# Side-chain changes in a minibinder for a bacterial Nudix hydrolase domain

A protein surface that mixes charged, polar and aromatic groups poses a chemical problem: a binder must displace water from it and repay that cost with well-placed contacts. Here the surface belonged to a bacterial Nudix hydrolase domain-containing protein, and the binder was a 74-residue minibinder. All structures and outcomes described here were predicted by computation, and none was measured in an experiment.

Target sequence: MKKPEDEYRRCASVLLFRRTEKEGVQFLLVRKPRKKDAWQLPQGGAEEGENIEQAARRELWEETNVQTDILGKSAISYMYDFPKSYRRFRPDHICGQCIQFVFAEADPFVQVRVDQKEIEAYAWVLPKQLSRYVKRKEYRKIVEKLVEEGMVLLEKRSYIQ

Starting binder sequence: QDLDEVVAYLDEDGDLIVERRGVTFRFFADDDDRPDEVVVVPEGDHLLARVYDADGRLLAESGKRLPEEARRLQ

Predicted complex (target, then binder):
Amino acid sequence: MKKPEDEYRRCASVLLFRRTEKEGVQFLLVRKPRKKDAWQLPQGGAEEGENIEQAARRELWEETNVQTDILGKSAISYMYDFPKSYRRFRPDHICGQCIQFVFAEADPFVQVRVDQKEIEAYAWVLPKQLSRYVKRKEYRKIVEKLVEEGMVLLEKRSYIQ
Amino acid sequence: QDLDEVVAYLDEDGDLIVERRGVTFRFFADDDDRPDEVVVVPEGDHLLARVYDADGRLLAESGKRLPEEARRLQ
């Protein structure tokens, strides 16, 4: 059972778009070095003193070498409890994880660089290709909603130009 | 044979396997996509694979860091 002082680890995740003239809008997935459910949005834990946008910008750079400004933050979050077996090994009050999501856009010619230690590979994917990479239904549904939301932001950005 | 040669083939599940310089890419099968051309290029210390259809539309792009041995070929 959760205690009143239990809290969720704060994580930031980035939906990074690029716009190509011929193929349209793509977004970035990174592959973790594990066999199952390895493809995900760039993400990582927020450090003490960071807001979510700061954490997102830092994690994107650390995982992909991409630097960009944040377009906006989604109201969608992905919160889950750690399994009871995992919690018994934690000396702190962290009962689970809360992932918050931000949107960003990169130049279509941006060079992504991963280090093979924490991130094994990257892929630029079209929205229709998401189910090829992300197999876990709960996470996939969240990413699908984020892609829809982010494409609206991109459309408005083009309009304001 | 030649590490610099691009090798592309379909595996038993119909996924496209692309190899160059000891680096392997997997592009998952999709009934709607019709791959026609595969381009594999070095970019700095990374190797990029791009898959195109017959109309030149980019179907997939992925990148991996080159192994140390493969970097000596640069």
């Amino acid at each position: 059972m959760k205690k009143p002082e239990d809290e969720y680890r704060r994580c930031a995740s980035v939906l990074l778009f690029r716009r190509t003239e011929k193929e349209g809008v793509q977004f970035l997935l990174v592959r973790k070095p594990r066999k199952k459910d390895a493809w995900q949005l760039p993400q990582g834990g927020a450090e003490e003193g960071e807001n979510i946008e700061q954490a997102a910008r830092r994690e994107l750079w650390e995982e992909t070498n991409v630097q960009t400004d944040i377009l906006g933050k989604s109201a969608i979050s992905y919160m889950y409890d750690f399994p009871k077996s995992y919690r018994r090994f934690r000396p702190d009050h962290i009962c689970g994880q809360c992932i918050q999501f931000v949107f960003a856009e990169a130049d279509p010619f941006v060079q992504v660089r991963v280090d093979q230690k924490e991130i094994e590979a990257y892929a630029w994917v079209l929205p229709k290709q998401l189910s090829r990479y992300v197999k876990r239904k709960e996470y996939r549904k969240i990413v699908e909603k984020l892609v829809e939301e982010g494409m609206v932001l991109l459309e408005k950005r083009s309009y304001i130009q | 044979q030649d590490l610099d040669e691009v090798v592309a083939y379909l595996d038993e599940d119909g996924d496209l396997i692309v190899e160059r310089r000891g680096v392997t890419f997997r592009f998952f099968a999709d009934d709607d996509d019709r791959p026609d051309e595969v381009v594999v290029v070095p970019e700095g210390d990374h190797l990029l694979a791009r898959v195109y259809d017959a109309d030149g539309r980019l179907l997939a792009e992925s990148g991996k860091r080159l192994p140390e041995e493969a970097r000596r070929l640069q």

Each step applied one or two changes to the incumbent, the best design up to that point. In the text, target residues are marked as such, and all others belong to the binder.

## The binder's strands and adjoining loops

In step 1, F28Y was flagged as leaving predicted affinity about level. The change added a hydroxyl to an aromatic ring in a loop. Neither the start nor the variant could be placed reliably on the target, so no contacts could be compared, and the start remained the incumbent.

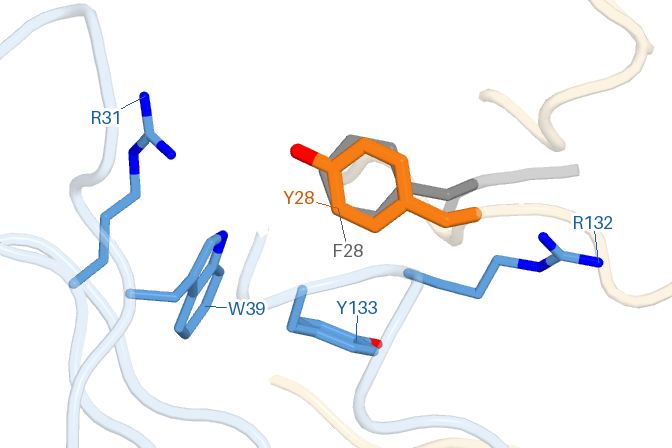
Close-up of F28Y, with the old side chain in gray, the new one in orange, and target Arg31, Trp39, Arg132 and Tyr133 in blue. In every panel, a dashed line is a polar contact in that particular model; some don't hold up in repeat predictions, and the text doesn't count them.

In step 2, R57W+G63L made predicted binding weaker. A loop arginine became a bulky aromatic residue, and a glycine in strand 6 acquired a branched side chain. The binder's placement stayed uncertain, leaving the decline unexplained, and the pair was dropped.

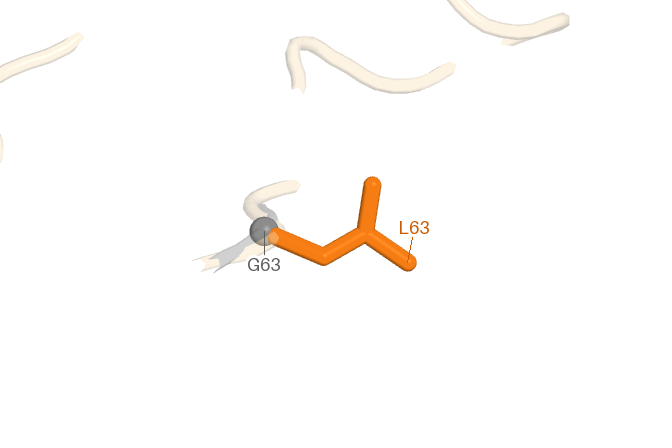
Close-up of G63L, with the old binder laid onto the new pose and no target residue near enough to draw.

Step 3, H46I+L58K, was of interest because it impaired predicted binding. It made a strand 5 position hydrophobic and put a positive charge in a loop. Again there was no dependable complex to interpret, and the start was retained.

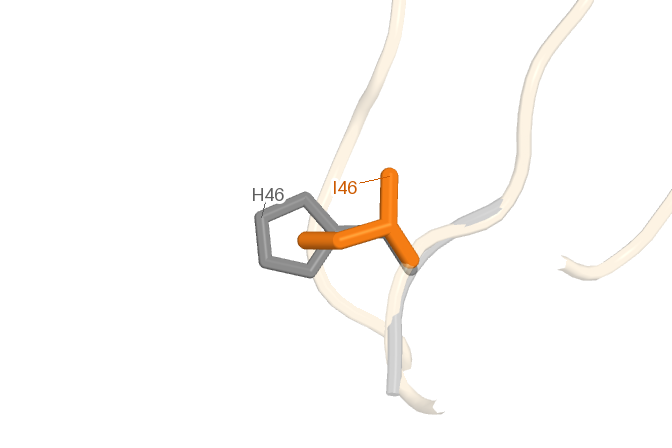
Close-up of H46I, with the old binder laid onto the new pose and no target residue within drawing range.

In step 4, the predicted affinity of A29L was classed as greatly improved. The binder now took a well-defined position, with the loop backbone at Leu29 hydrogen-bonded to target Arg132. Alanine has the same backbone groups, so that bond alone did not explain the gain. The larger side chain may have acted indirectly, by settling the loop into a shape that suited the target. A29L was carried forward.

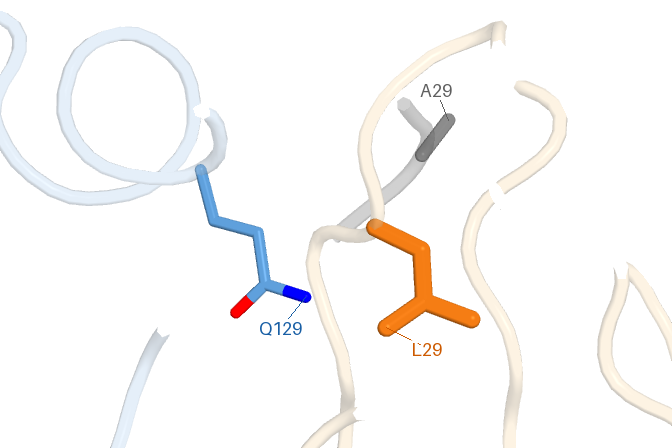
Close-up of A29L beside target Gln129, with the old binder laid onto the new pose.

With F27W in place in step 5, modelled binding was far weaker than for the incumbent. Phe27, in strand 3, had only grazed target Tyr133, yet with tryptophan the complex could no longer be modelled with confidence. The larger ring may have disturbed the binder's own packing or the neighbouring loop. Phe27 was kept.

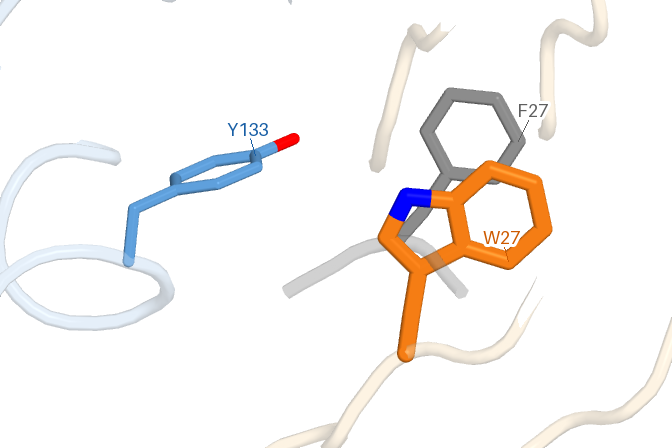
Close-up of F27W beside target Tyr133.

## The strand pairing and the acidic loop

In step 6, E61Q registered a large fall in predicted affinity. Glu61, in strand 6, had formed a salt bridge with target Arg18 and a hydrogen bond to target Tyr122, while packing against target Trp124 and pairing with its backbone. Gln61 kept all these partners, but the salt bridge became a hydrogen bond. Since the two side chains are almost the same size, the result pointed to the negative charge as the important feature. The change was rejected.

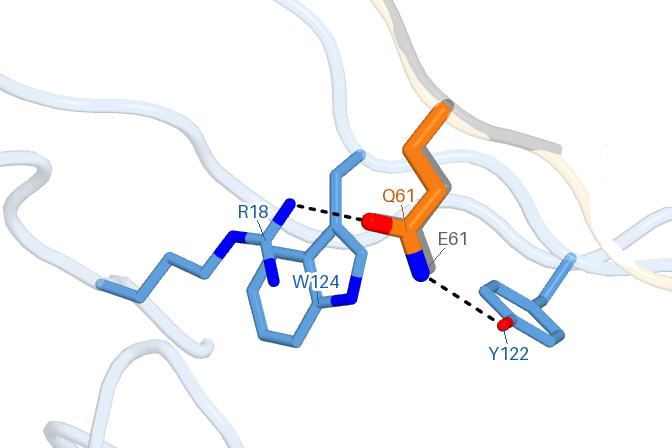
Close-up of E61Q with target Arg18, Tyr122 and Trp124.

In step 7, D30A+D33E made predicted binding much stronger. Both positions lay in an acidic loop facing a target helix. Ala30 rested against target Lys128, as Asp30 had. Glu33 preserved the salt bridge to target Lys128 and the hydrogen bond to target Gln129 made by Asp33, and now packed against both residues. Asp32 also gained a salt bridge to that lysine.

Glutamate's extra methylene may have improved the reach, and removing one of four consecutive aspartates may have eased repulsion within the loop. Neither change was tested alone, and both entered the incumbent.

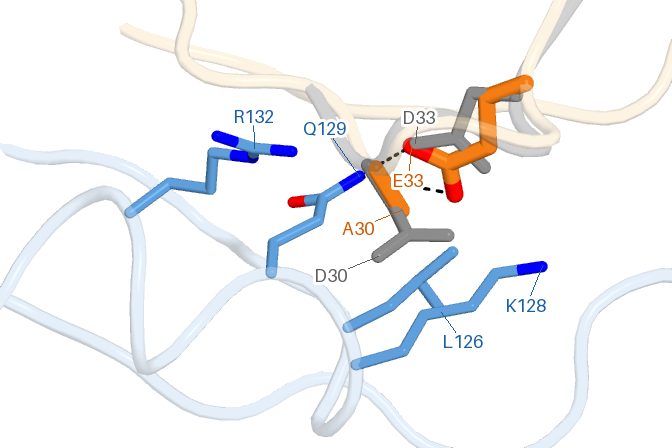
Close-up of D30A+D33E with target Leu126, Lys128, Gln129 and Arg132.

Step 8, L58N+K64H, merited attention for weakening computed binding. Leu58 had only brushed target Arg18, Glu23 and Gln26, whereas Asn58 lay against target Glu23 and made a backbone hydrogen bond to it. His64 kept the packing of Lys64 against target Ala121 and added a hydrogen bond to target Arg31, while Arg65 gained a backbone pairing with target Glu120. However, Glu61 lost its hydrogen bond to target Tyr122, and Glu43 no longer packed against target Gln111. These losses may have outweighed the new bonds, and the incumbent stood.

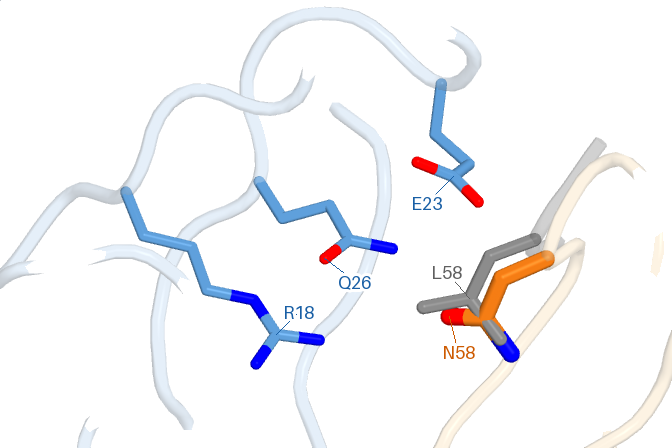
Close-up of L58N with target Arg18, Glu23 and Gln26.

In step 9, predicted affinity for F28I+G56D was classed as severely compromised. The Phe28 ring had lain against target Arg132 and Tyr133, but Ile28 made only marginal contact with the arginine. Asp56 gained a salt bridge and a backbone hydrogen bond to target Lys22, which Gly56 had scarcely reached.

Contacts along the target helix were also rearranged. Target Arg132 lost its bonds to Leu29 and Asp31 and took up Glu33 and Leu59 instead, and Ala30 came away from target Lys128. A flat ring plausibly supported the arginine and tyrosine better than a branched side chain did, although G56D could have contributed to the decline. Neither change was kept.

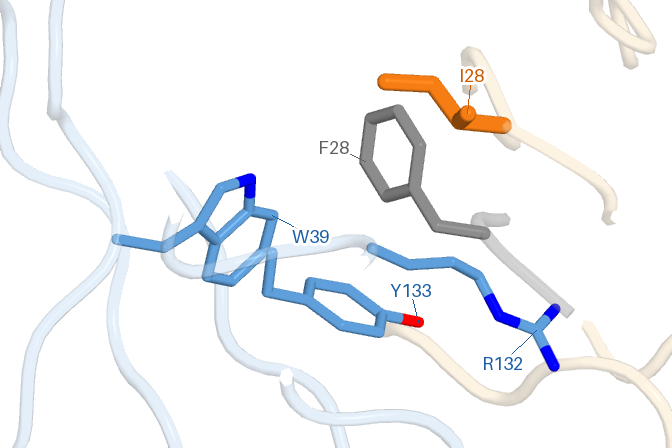
Close-up of F28I with target Trp39, Arg132 and Tyr133.

With L29F+K64R in place in step 10, expected binding was about the same as for the incumbent, which was retained. Phe29 made the same backbone hydrogen bond to target Arg132 as Leu29, consistent with either large hydrophobic residue supporting the loop. Arg64 still packed against target Ala121 but brought its positive charge near target Arg31, and Glu33 lost its salt bridge to target Lys128. These effects were either small or offset by something the contacts did not show.

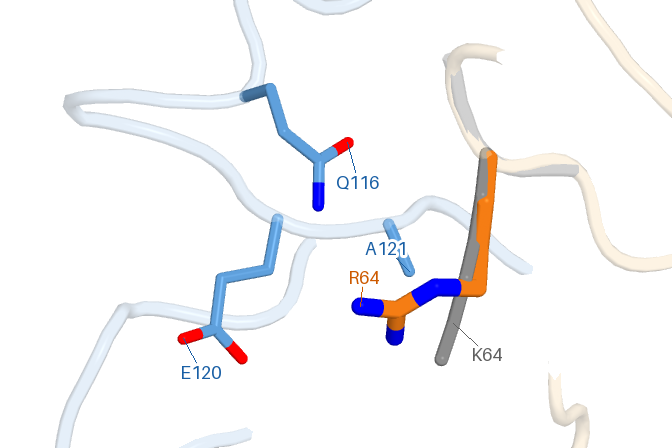
Close-up of K64R with target Gln116, Glu120 and Ala121.

## Strand 6 and its neighbours

In step 11, E61W+S62T was flagged for a steep drop in predicted affinity. Glu61 had engaged target Arg18, Tyr122 and Trp124, while Ser62 had hydrogen-bonded to the backbone of target Tyr122 and touched target Ala123. The variant had no reliable docked position and was discarded. Loss of the acid was a likely cause, given the result for E61Q, but the bulk of tryptophan or the branching of threonine may have added to it.

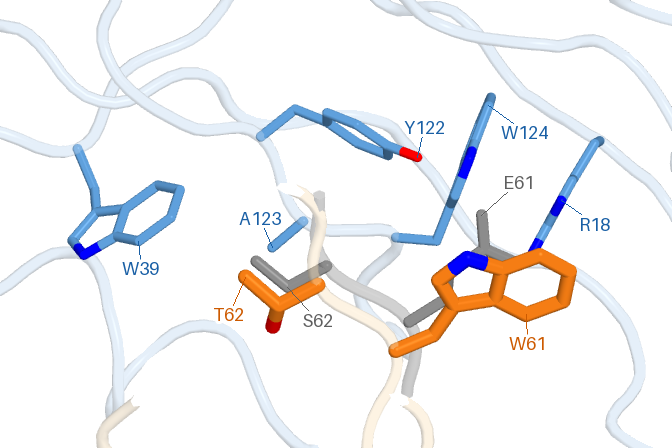
Close-up of E61W+S62T with target Arg18, Trp39, Tyr122, Ala123 and Trp124.

In step 12, R57M+S62M made modelled binding stronger. Arg57 had rested against target Lys22 and Glu23, whereas Met57 lay against target Leu126. Met62 gave up the serine's hydrogen bond to target Tyr122, kept contact with target Ala123 and extended to target Trp39 and Tyr133. Leu58 also gained a backbone hydrogen bond to target Gln26.

Methionine is flexible and nonpolar, which lets it fit against both aliphatic and aromatic groups. Burial of more hydrophobic surface was therefore a reasonable explanation, although the share of each position was unknown. Both changes were carried forward.

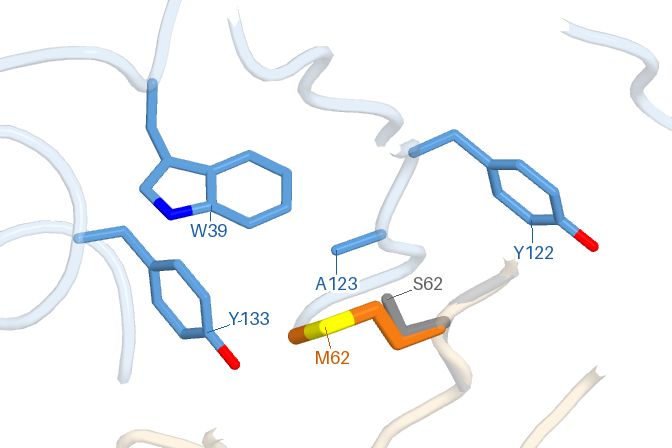
Close-up of S62M with target Trp39, Tyr122, Ala123 and Tyr133.

Step 13, H46Q+E61D, deserved a look because it reduced predicted binding. His46 had packed against target Arg113 and Val114 and hydrogen-bonded to the valine's backbone. Gln46 added a bond to the backbone of target Val112 but lost the packing against target Val114. Asp61 retained the salt bridge to target Arg18 and both contacts with target Trp124, but not the hydrogen bond to target Tyr122.

New contacts from Asp45 to target Arg113 and from Leu48 to target Tyr122 did not make up the difference, and the pair was set aside. The shorter acid may have been unable to serve the arginine and tyrosine together, though its effect was not separated from that of H46Q.

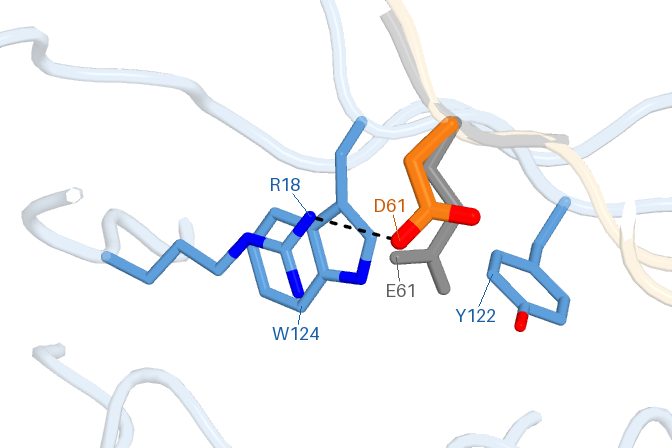
Close-up of E61D with target Arg18, Tyr122 and Trp124.

In step 14, the computed affinity of M57R+G63L was classed as heavily compromised. Met57 had contacted target Leu126, and Gly63 had paired with the backbone of target Tyr122, but the variant could not be positioned with any certainty. Arg57 had been compatible with a defined complex in earlier incumbents, so suspicion fell mainly on Leu63, whose side chain may have obstructed the strand pairing. G63L was never tested alone, however. The incumbent was unchanged.

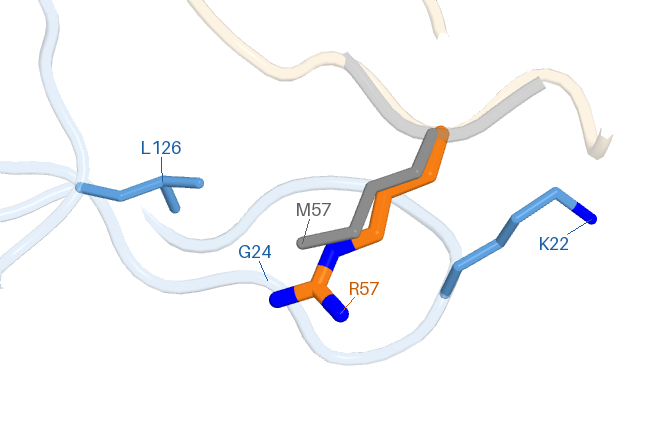
Close-up of M57R with target Lys22, Gly24 and Leu126, the variant being laid onto the earlier design's pose.

## The flanking loops and strand 5

With D32L+L58K in place in step 15, predicted binding was far weaker than for the incumbent. Leu32 could not make the salt bridge that Asp32 had formed with target Lys128, and only skimmed target Leu126 and Gln129. Lys58 lost the backbone hydrogen bond to target Gln26 and placed a positive charge near target Arg18.

The binder shifted on the target. Asp31 gained contacts along the target helix, but Asp15 and Leu29 lost their bonds to target Arg132, as did Phe28 to target Tyr133. Both changes made the binder less negative beside basic target residues, which probably harmed the charge match. Neither was adopted.

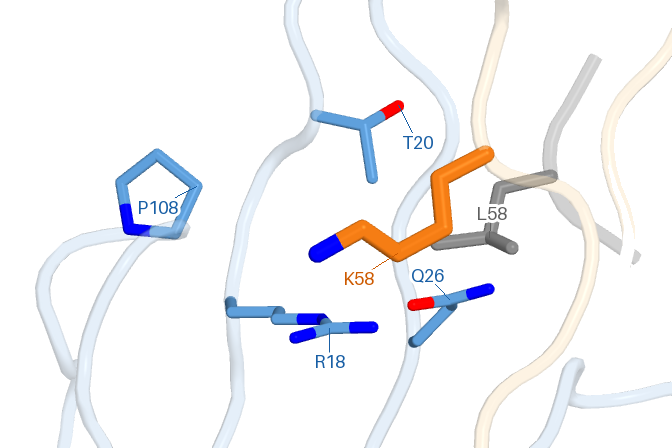
Close-up of L58K with target Arg18, Thr20, Gln26 and Pro108.

In step 16, A30M+L58A registered a large decrease in expected affinity. Met30 packed against target Gln129 and Arg132, whereas Ala30 had met target Lys128. That lysine also lost its salt bridge with Asp32 and its packing with Glu33, and Phe28 lost its backbone hydrogen bond to target Tyr133. In the other loop, position 58 exchanged target Gln26 for target Glu23, Gly56 bonded to target Lys22, and Met57 gained contact with target Lys22 and Glu23. Added bulk in one loop and lost bulk in the other may have unseated both, and the pair was rejected.

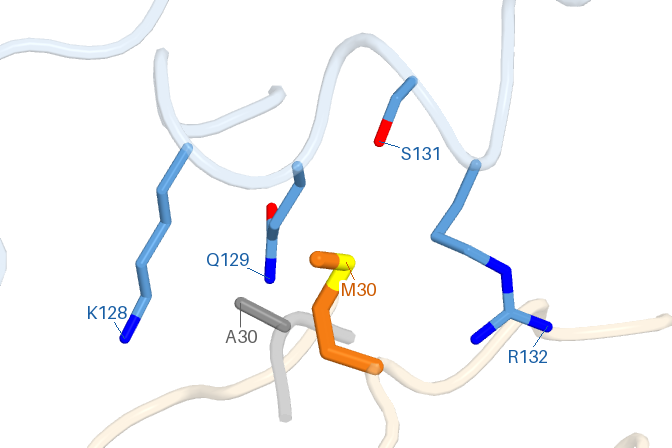
Close-up of A30M with target Lys128, Gln129, Ser131 and Arg132.

In step 17, L48I made no appreciable difference to predicted binding. Ile48, in strand 5, packed against target Tyr122, which Leu48 had hardly reached. Asp45 gained a salt bridge to target Arg113, while Glu43 lost its hydrogen bond and packing with target Gln111. The gains and losses appeared to balance, and Leu48 stayed.

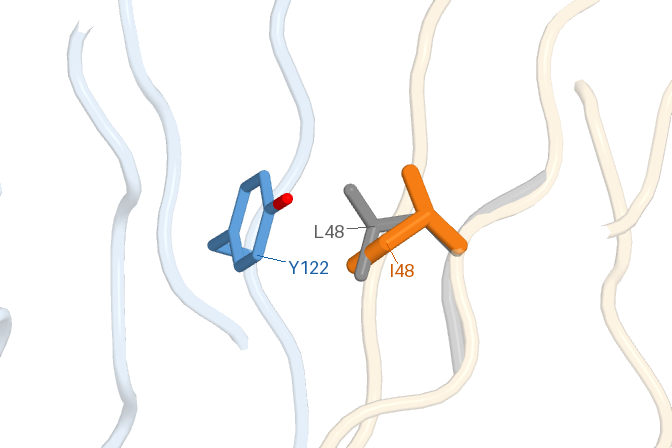
Close-up of L48I beside target Tyr122.

## The interface as a whole

The best design overall was the incumbent established in step 12, carrying A29L+D30A+D33E+R57M+S62M. It was predicted to bind far better than the start, and its interface was modelled with confidence.

Final binder sequence: QDLDEVVAYLDEDGDLIVERRGVTFRFFLADDERPDEVVVVPEGDHLLARVYDADGMLLAEMGKRLPEEARRLQ

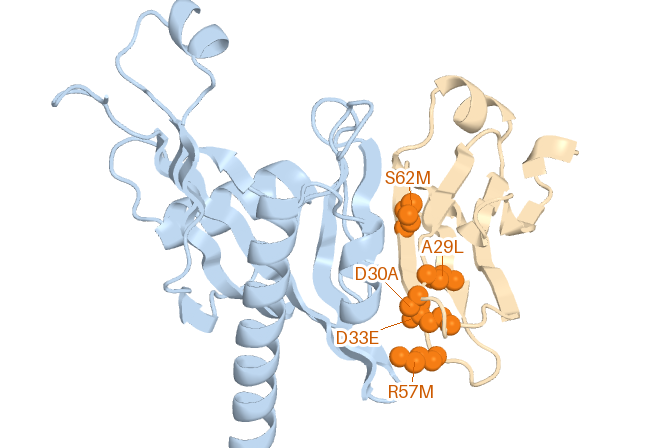
The whole final complex, with the target in pale blue, the binder in pale orange and the side chains that differ from the start as orange spheres.

The predictions favored a binder whose strand 6 paired with the backbone of target Tyr122 and Trp124. Glutamate suited position 61, apparently by supplying both the charge for target Arg18 and the length to reach target Tyr122. Glycine was the safer choice at 63. Methionines at 57 and 62 were favored as a pair, the first against target Leu126 and the second against target Trp39, Ala123 and Tyr133.

Opposite target Lys128 and Arg132, the predictions favored an aromatic ring at 28, a large hydrophobic residue such as leucine at 29, and alanine at 30 together with glutamate at 33. Asp15, Asp31 and Asp32 supplied further salt bridges, and His46 covered target Arg113 and Val114 elsewhere on the interface.

The predictions argued most directly against tryptophan at 27 and removal of the charge at 61. Evidence from paired changes also counted against bulk at 30 or 63, loss of the acid at 32, and replacement of Leu58 by lysine, asparagine or alanine. New peripheral contacts did not improve predicted binding when they came at the expense of the bonds made by Glu61 or the loop from Phe28 to Glu33.